Engineer: The target is UPF0291 protein HMPREF0866_01471 from Oscillospiraceae: MEQKDIDRINELARLAKERELTEEEKEERGKLRRAYIDSVKANLEGQLNNTWLQKPDGSRVKLEKRKD

The starting antibody Fv, numbered sequentially along each chain, is: VH: EVQLVESGGGLVQPGGSLRLSCATSGYDFNYYLIHWMRQAPGKGLEWVAGIFPELGWTSHNQRFMDRFTISVDKSTSTAYMQMNSLRAEDTAVYYCARRQMLFFKNQKNLNVVWGQGTLVTVSS VL: DIQMTQSPSSLSASVGDRVTITCRASQDISSYLNWYQQKPGKAPKLLIYYADRLESGVPSRFSGSGSGTDYTLTISSLQPEDFATYYCQQSIGLTATFGQGTKVEIK

Here is the predicted structure of the unmutated complex.
């Protein structure tokens, strides 16, 4: 996952406001979105911090230590 | 092209409630972190809370979490902050801002965009 | 919550002076630290992100350094337009705690 992939996610979001995306563009968007979410979760798990994260169900998780 | 516009500020009596809105455009709302900050007159910047819309995950400054809650509406690309039991010391300009969650080695900027702010005045 | 402590709270300096502002975090923040400039009546402006990266369009007289819990903003040659209040901000996870600010006054 690189900055260009995020820029492409945003480009596809803007295009979708203007027209229907092609099937290739929809597939690309799905892959990029999935990769982005996986990268965000990995980044949060890798961070060393003492902060609380609240999930939509109301549960709270403390981010204490990343694995190396 | 990226815009964040706060609204819902105004004058409210102590003990009252307000709901602030942060309308966003020009990017994929679900994939950027949204923060709420505030600044009382003559005072410093203060972080209130943050939300990652796609996952619905939130973090709160513990000073406010029993009175202020945050949410999003993905279908309208809008973030909200519900403020309850307001006090005079809550008088401030309230900002929303977005930032990119991921940091990359060759990045030229952090992709931070702030709204213009909305004034909340809590007074009798 | 992660607490950020800035020093000094205020300072006065002359045009051309080297100015140094420090920020200490209550725990290791792994360089997830930003510096903002704010002028009266204006929204904050990002100067430095990830401790030492200069935001696009920011003059090169601004620089950041540090790691772990201790971070520094330096203005190498203070200009009249640098009269402002400066804030550090940690950005770990979904949090964004600010320091209390440093007011820089031009003599």
């Amino acid at each position: 996952m690189e900055q260009k992939d995020i820029d492409r996610i945003n480009e596809l979001a803007r295009l979708a406001k203007e027209r229907e995306l092609t099937e290739e563009e929809k597939e690309e968007r799905g892959k990029l979105r999935r990769a982005y979410i996986d990268s965000v979760k990995a980044n949060l798990e890798g961070q060393l911090n003492n902060t609380w994260l609240q999930k939509p169900d109301g549960s709270r998780v403390k981010l204490e230590k990343r694995k190396d | 092209e990226v815009q964040l516009v706060e609204s819902g500020g105004g004058l409210v009596q102590p003990g009252g409630s307000l709901r602030l809105s942060c309308a966003t455009s020009g990017y994929d709302f679900n994939y950027y972190l949204i923060h709420w900050m505030r600044q009382a007159p003559g005072k410093g910047l203060e972080w209130v809370a943050g939300i990652f819309p796609e996952l619905g995950w939130t973090s709160h400054n513990q000073r406010f979490m029993d009175r202020f809650t945050i949410s999003v509406d993905k279908s309208t690309s809008t973030a909200y902050m519900q403020m309850n039991s307001l006090r005079a010391e809550d008088t401030a300009v309230y900002y929303c801002a977005r930032r990119q969650m991921l940091f990359f080695k060759n990045q030229k900027n952090l992709n931070v965009v702030w709204g213009q702010g909305t004034l909340v005045t809590v007074s009798s | 919550d992660i607490q950020m402590t800035q020093s000094p709270s205020s300072l006065s300096a002359s045009v051309g002076d080297r100015v140094t502002i420090t920020c200490r975090a209550s725990q290791d923040i792994s360089s997830y630290l930003n510096w903002y400039q704010q002028k009266p009546g204006k929204a904050p402006k990002l100067l430095i992100y990830y401790a030492d990266r200069l935001e696009s369009g920011v003059p090169s007289r601004f620089s950041g350094s540090g790691s772990g819990t201790d971070y520094t903003l330096t203005i190498s040659s203070l200009q009249p337009e640098d009269f402002a209040t400066y804030y550090c901000q940690q950005s770990i996870g979904l949090t964004a705690t600010f320091g209390q600010g440093t007011k820089v006054e031009i003599k």

Every structure and binding effect discussed here is a computational prediction, not a measurement.

What does heavy-chain F52M do in CDR-H2?

Analyst: It is predicted to be neutral. Phe52 rests against the target's helical Tyr36, Ile37 and Val40, while methionine reaches only Val40. Heavy-chain Asp28 also loses its salt bridge to the target's Arg33, and the contacts leave unexplained why these losses cost so little. Phenylalanine stays.

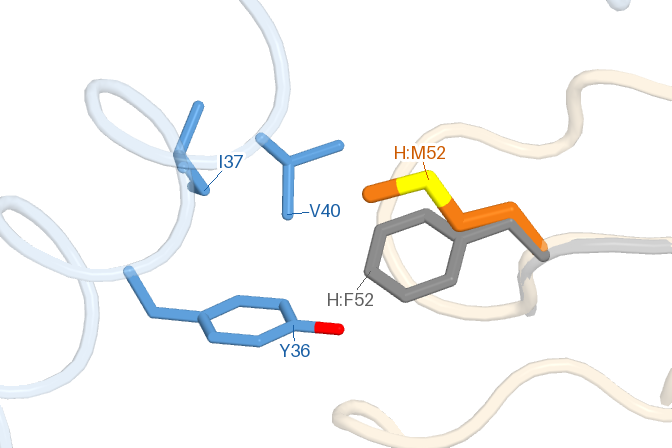
Heavy-chain F52M beside target Tyr36, Ile37 and Val40, with the old side chain gray, the new one orange and target residues blue. These views use one predicted model apiece and draw its polar contacts as dashes; the text goes by what most predictions agree on, which may be fewer bonds.

Engineer: And light-chain G93Y, in CDR-L3?

Analyst: The predicted effect is negative, so it is dropped. The Gly93 backbone hydrogen-bonds to Gln47 in a target loop. With tyrosine the complex cannot be modelled reliably, so crowding by the ring is only a guess.

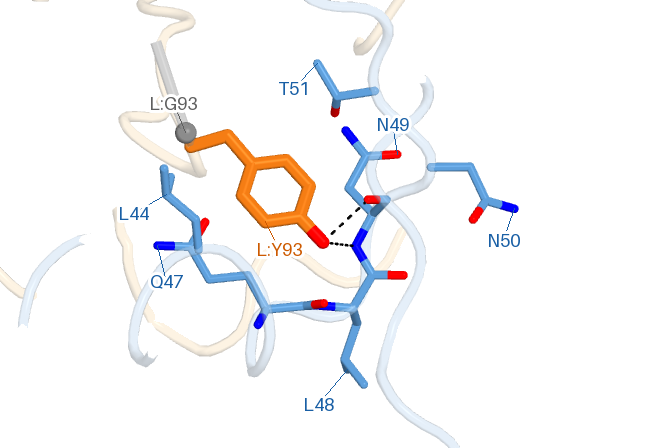
Light-chain G93Y near target Leu44 and Gln47 through Thr51.

Engineer: What about heavy-chain Q100P in CDR-H3?

Analyst: It scores level with the running best and is not kept. Gln100 hydrogen-bonds to the target's Gln3 and touches Ile6, whereas proline makes no lasting contact. Those interactions appear dispensable.

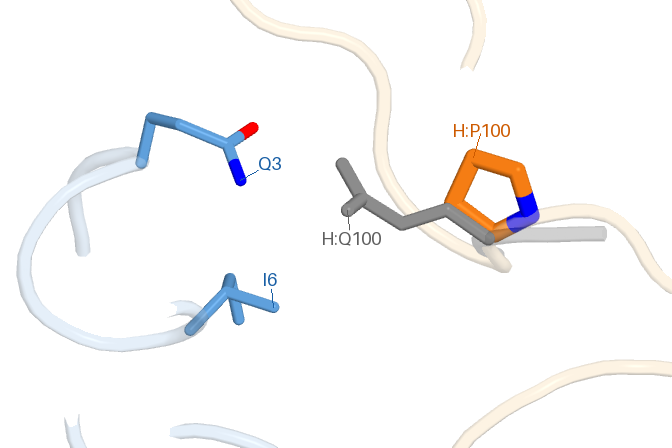
Heavy-chain Q100P with target Gln3 and Ile6.

Engineer: Does light-chain I92V in CDR-L3 matter?

Analyst: It is predicted to leave binding essentially unchanged. Both branched side chains touch the target's Asn49, so isoleucine's extra carbon seems to add little. The running best stands.

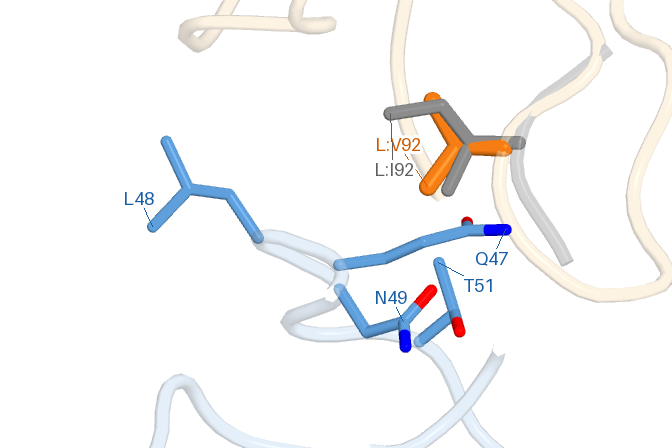
Light-chain I92V near target Gln47, Leu48, Asn49 and Thr51.

Engineer: How does heavy-chain Y31N fare in CDR-H1?

Analyst: The predicted effect is neutral, and it is not adopted. Tyr31 lies against the target's Arg33, Tyr36 and Ile37, with a backbone hydrogen bond to Tyr36. Asparagine keeps only the Tyr36 interactions, suggesting that the ring's wider reach brings no net gain.

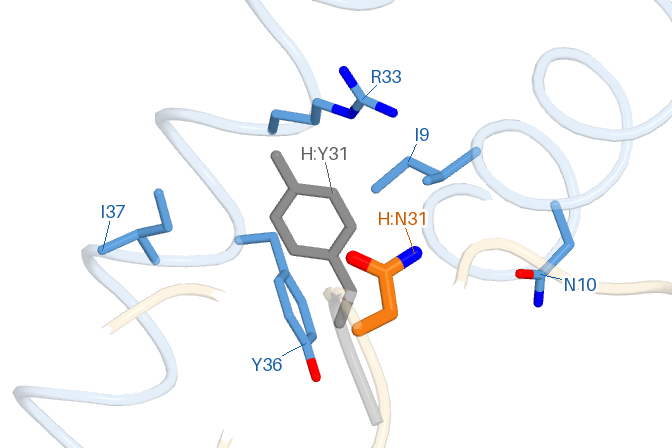
Heavy-chain Y31N among target Ile9, Asn10, Arg33, Tyr36 and Ile37.

Engineer: What if heavy-chain F104Y in CDR-H3 comes with light-chain L94R/T95I in CDR-L3?

Analyst: That variant is predicted to be strongly deleterious and is discarded. Originally, Phe104 covers the target's N-terminus, from Met1 to Gln3 plus Ile6, while Leu94 meets its Leu53 and Thr95 its Thr51. The variant yields no trustworthy binding geometry. A charged arginine may suit the leucine contact poorly, but no single change can be blamed.

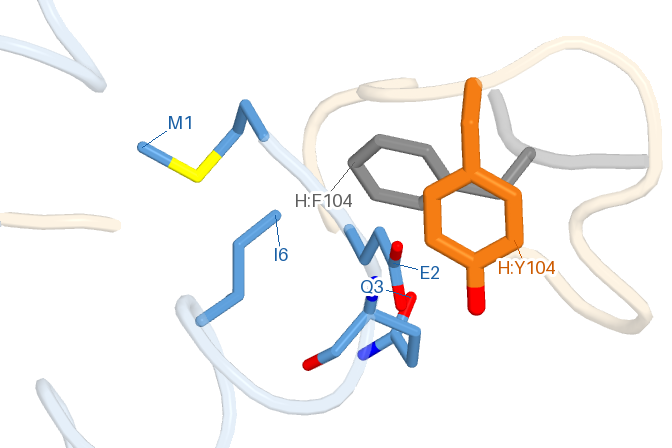
Heavy-chain F104Y, overlaid on the earlier design's pose, with target Met1, Glu2, Gln3 and Ile6.

Engineer: And heavy-chain T58K, in CDR-H2?

Analyst: It is neither superior nor inferior by the score. Both residues form a backbone-to-backbone hydrogen bond with Gln54 in a target strand, a bond that needs no particular side chain. Lysine also leans against Gln54, to no evident benefit, so threonine remains.

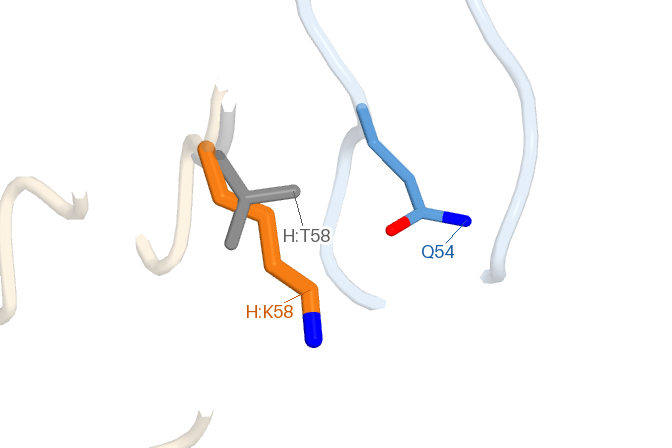
Heavy-chain T58K beside target Gln54.

Engineer: What happens with heavy-chain Y31S?

Analyst: It is predicted to strengthen binding and becomes the running best. Serine keeps the backbone hydrogen bond and packing with the target's Tyr36, giving up Arg33 and Ile37. A small residue may settle more easily against this helix, though the contacts do not explain its advantage over asparagine, which makes the same ones.

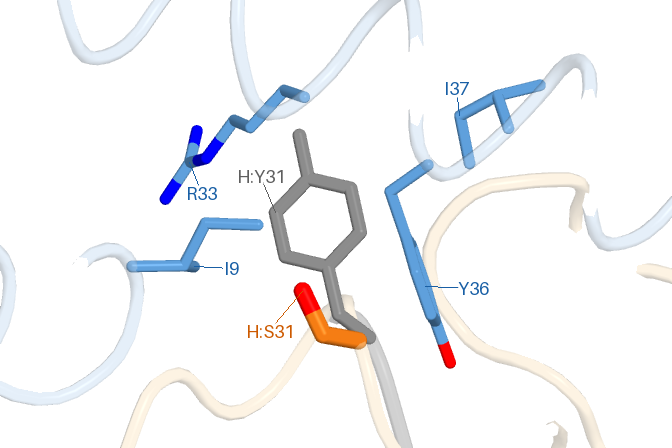
Heavy-chain Y31S with target Ile9, Arg33, Tyr36 and Ile37.

Engineer: What does heavy-chain G56Y do in CDR-H2?

Analyst: The predicted effect is strongly positive, and it is carried forward. Gly56 only grazes the target's Gln54, Lys55 and Pro56, but Tyr56 pairs its backbone with that of Gln54, and the pose shifts. Heavy-chain Leu55 moves from the target's Lys41 to Ile37, while heavy-chain Trp57 trades the target's Leu44 and Lys55 for Leu48 and Thr51. Tyrosine is less flexible than glycine, so it may hold the loop in a shape suited to strand pairing.

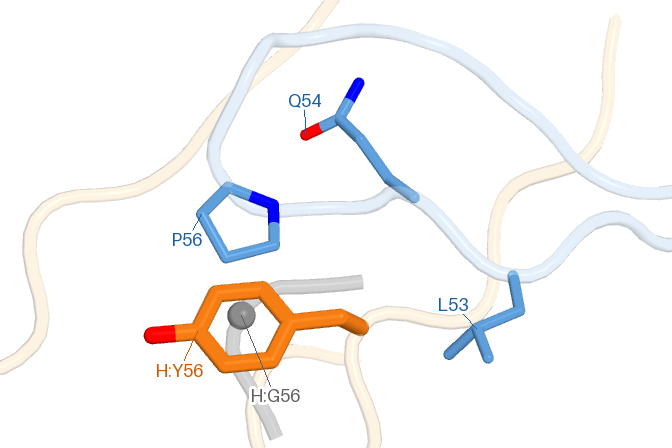
Heavy-chain G56Y alongside target Leu53, Gln54 and Pro56.

Engineer: How about heavy-chain Y32K in CDR-H1?

Analyst: It is predicted to weaken binding greatly, so tyrosine stays. Lysine preserves the hydrogen bond to the target's Asn10 but not the packing against it. Hydrogen bonds from heavy-chain Gly26 and Gln100 to the target's Arg14 and Gln3 also vanish. The ring may help seat the antibody along this helix.

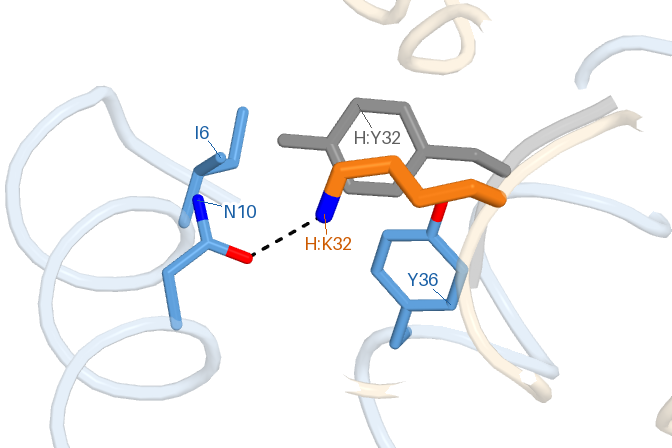
Heavy-chain Y32K with target Ile6, Asn10 and Tyr36.

Engineer: And light-chain G93E?

Analyst: This variant is far inferior by the score and is set aside. Glutamate touches the target's Asn49 but loses glycine's backbone hydrogen bond to Gln47, and light-chain Tyr32 lets go of Gln47 too. Together with the tyrosine result, this suggests that a side chain here obstructs the approach to that loop.

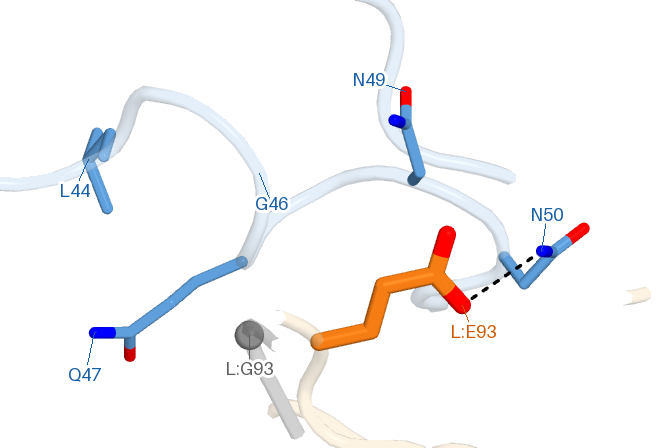
Light-chain G93E near target Leu44, Gly46, Gln47, Asn49 and Asn50.

Engineer: What comes of heavy-chain E54L/F104N/L110Q, spanning CDR-H2 and CDR-H3?

Analyst: The combination is predicted to be beneficial and becomes the running best. Glu54 contacts the target's Ile37, whereas leucine reaches Tyr36 as well, plausibly suiting that hydrophobic surface better than a charge. Asn104 gives up phenylalanine's spread over the target's N-terminus, just brushing Gln3. Position 110 has no stable target contact either way. Heavy-chain Met101 gains a backbone hydrogen bond to the target's Asn43, while heavy-chain Gln100 releases the target's Gln3 and Ile6. The credit cannot be divided among the changes.

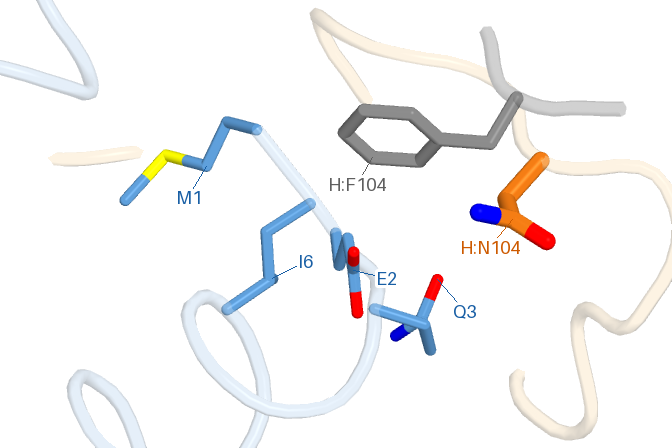
Heavy-chain F104N with target Met1, Glu2, Gln3 and Ile6.

Engineer: What about heavy-chain F52L/T58S with light-chain Y32L in CDR-L1?

Analyst: The predicted effect is strongly negative, and none is kept. Leu52 hardly reaches the target's Val40, where phenylalanine meets both it and Tyr36. Ser58 retains threonine's backbone bond, which in this pose goes to the target's Trp52, but loses its packing against Gln54. Light-chain Leu32, with neither ring nor hydroxyl, loses tyrosine's packing and hydrogen bond with the target's Gln47. Any of these losses could contribute.

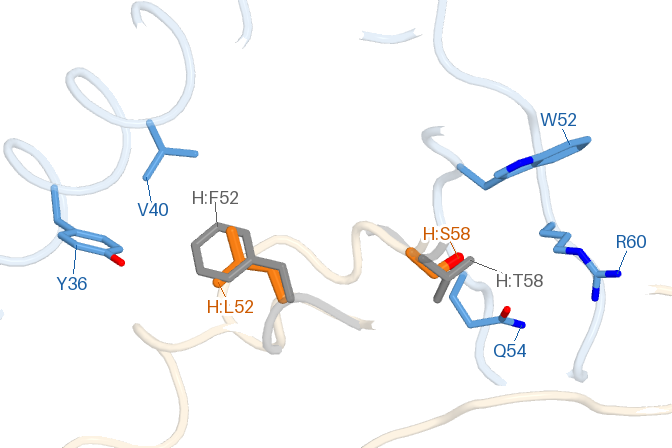
Heavy-chain T58S and F52L with target Tyr36, Val40, Trp52, Gln54 and Arg60.

Engineer: What does restoring tyrosine with heavy-chain S31Y do now?

Analyst: It is predicted to be highly deleterious, so serine stays. Tyrosine keeps the interactions with the target's Tyr36 and adds Ile9, but heavy-chain Asp28 loses its salt bridge to the target's Arg33 and heavy-chain Gly26 its hydrogen bond to Arg14. In this background, the ring may push CDR-H1 out of place.

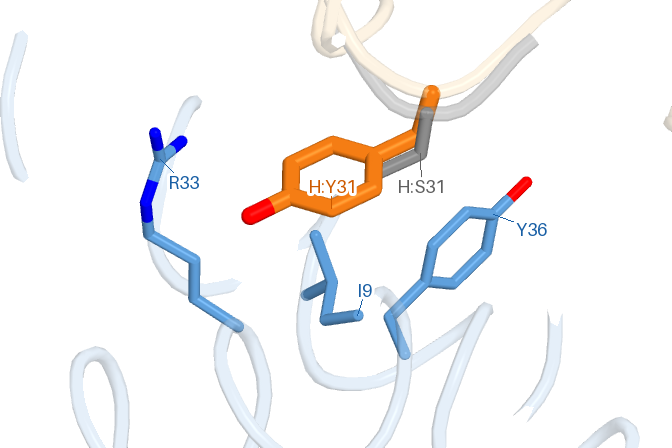
Heavy-chain S31Y with target Ile9, Arg33 and Tyr36.

Engineer: And heavy-chain Y32N/S59T, in CDR-H1 and CDR-H2, with light-chain G93N?

Analyst: Together they are predicted to weaken binding markedly and are not kept. Asn32 loses tyrosine's hydrogen bond to the target's Asn10. Thr59 contacts the target's Thr51, where serine only skims Asn50. Light-chain Asn93 touches the target's Gln47 without glycine's backbone bond. This fits the earlier results at heavy-chain 32 and light-chain 93, though no change is isolated.

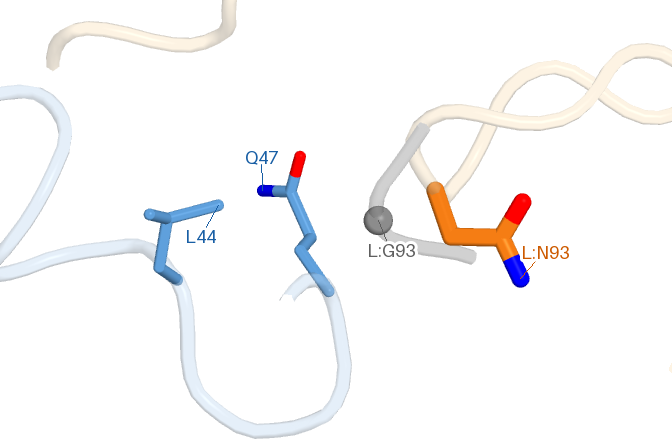
Light-chain G93N beside target Leu44 and Gln47.

Engineer: Which design is best overall?

Analyst: Heavy-chain Y31S/E54L/G56Y/F104N/L110Q with the original light chain, which is far superior to the start by the score and has a confidently modelled interface: VH: EVQLVESGGGLVQPGGSLRLSCATSGYDFNSYLIHWMRQAPGKGLEWVAGIFPLLYWTSHNQRFMDRFTISVDKSTSTAYMQMNSLRAEDTAVYYCARRQMLFNKNQKNQNVVWGQGTLVTVSS VL: DIQMTQSPSSLSASVGDRVTITCRASQDISSYLNWYQQKPGKAPKLLIYYADRLESGVPSRFSGSGSGTDYTLTISSLQPEDFATYYCQQSIGLTATFGQGTKVEIK

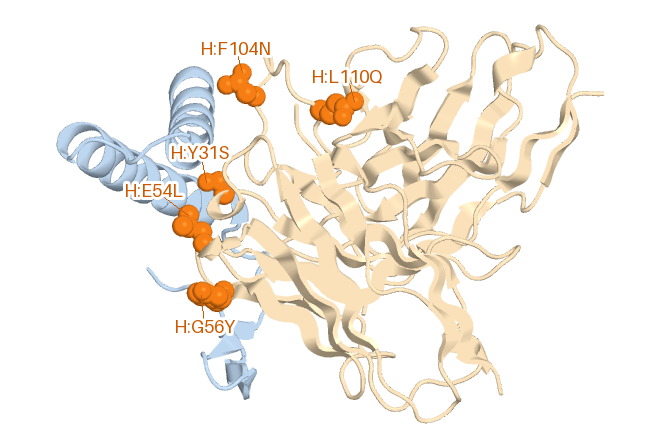
The whole final complex, with the target pale blue, the binder pale orange and side chains that differ from the start as orange spheres.

Engineer: What does this target want from a binder?

Analyst: Along its helices, the predictions favor a small serine at heavy-chain 31 against the target's Tyr36 and tyrosine at heavy-chain 32 bonding to its Asn10, with heavy-chain Gly26 and Asp28 engaging its Arg14 and Arg33. The target's Tyr36, Ile37 and Val40 take hydrophobic partners, here heavy-chain Phe52, Leu54, Leu55, Met101 and Leu102, though Leu54 is supported only in combination.

At the target's Trp52 to Gln54 strand, they favor backbone pairing through heavy-chain Tyr56 and Thr58. Nearby, heavy-chain Trp57 lies against the target's Leu48 and Thr51, and heavy-chain framework residues His60 and Met65 meet its Trp52 and Arg60. The target's Gln47 is held by light-chain Tyr32 and the backbone of light-chain Gly93, while contacts with the target's N-terminus look expendable.

The predictions argue against adding a side chain at light-chain 93, removing the ring at heavy-chain 32, or returning to tyrosine at heavy-chain 31 or glycine at heavy-chain 56.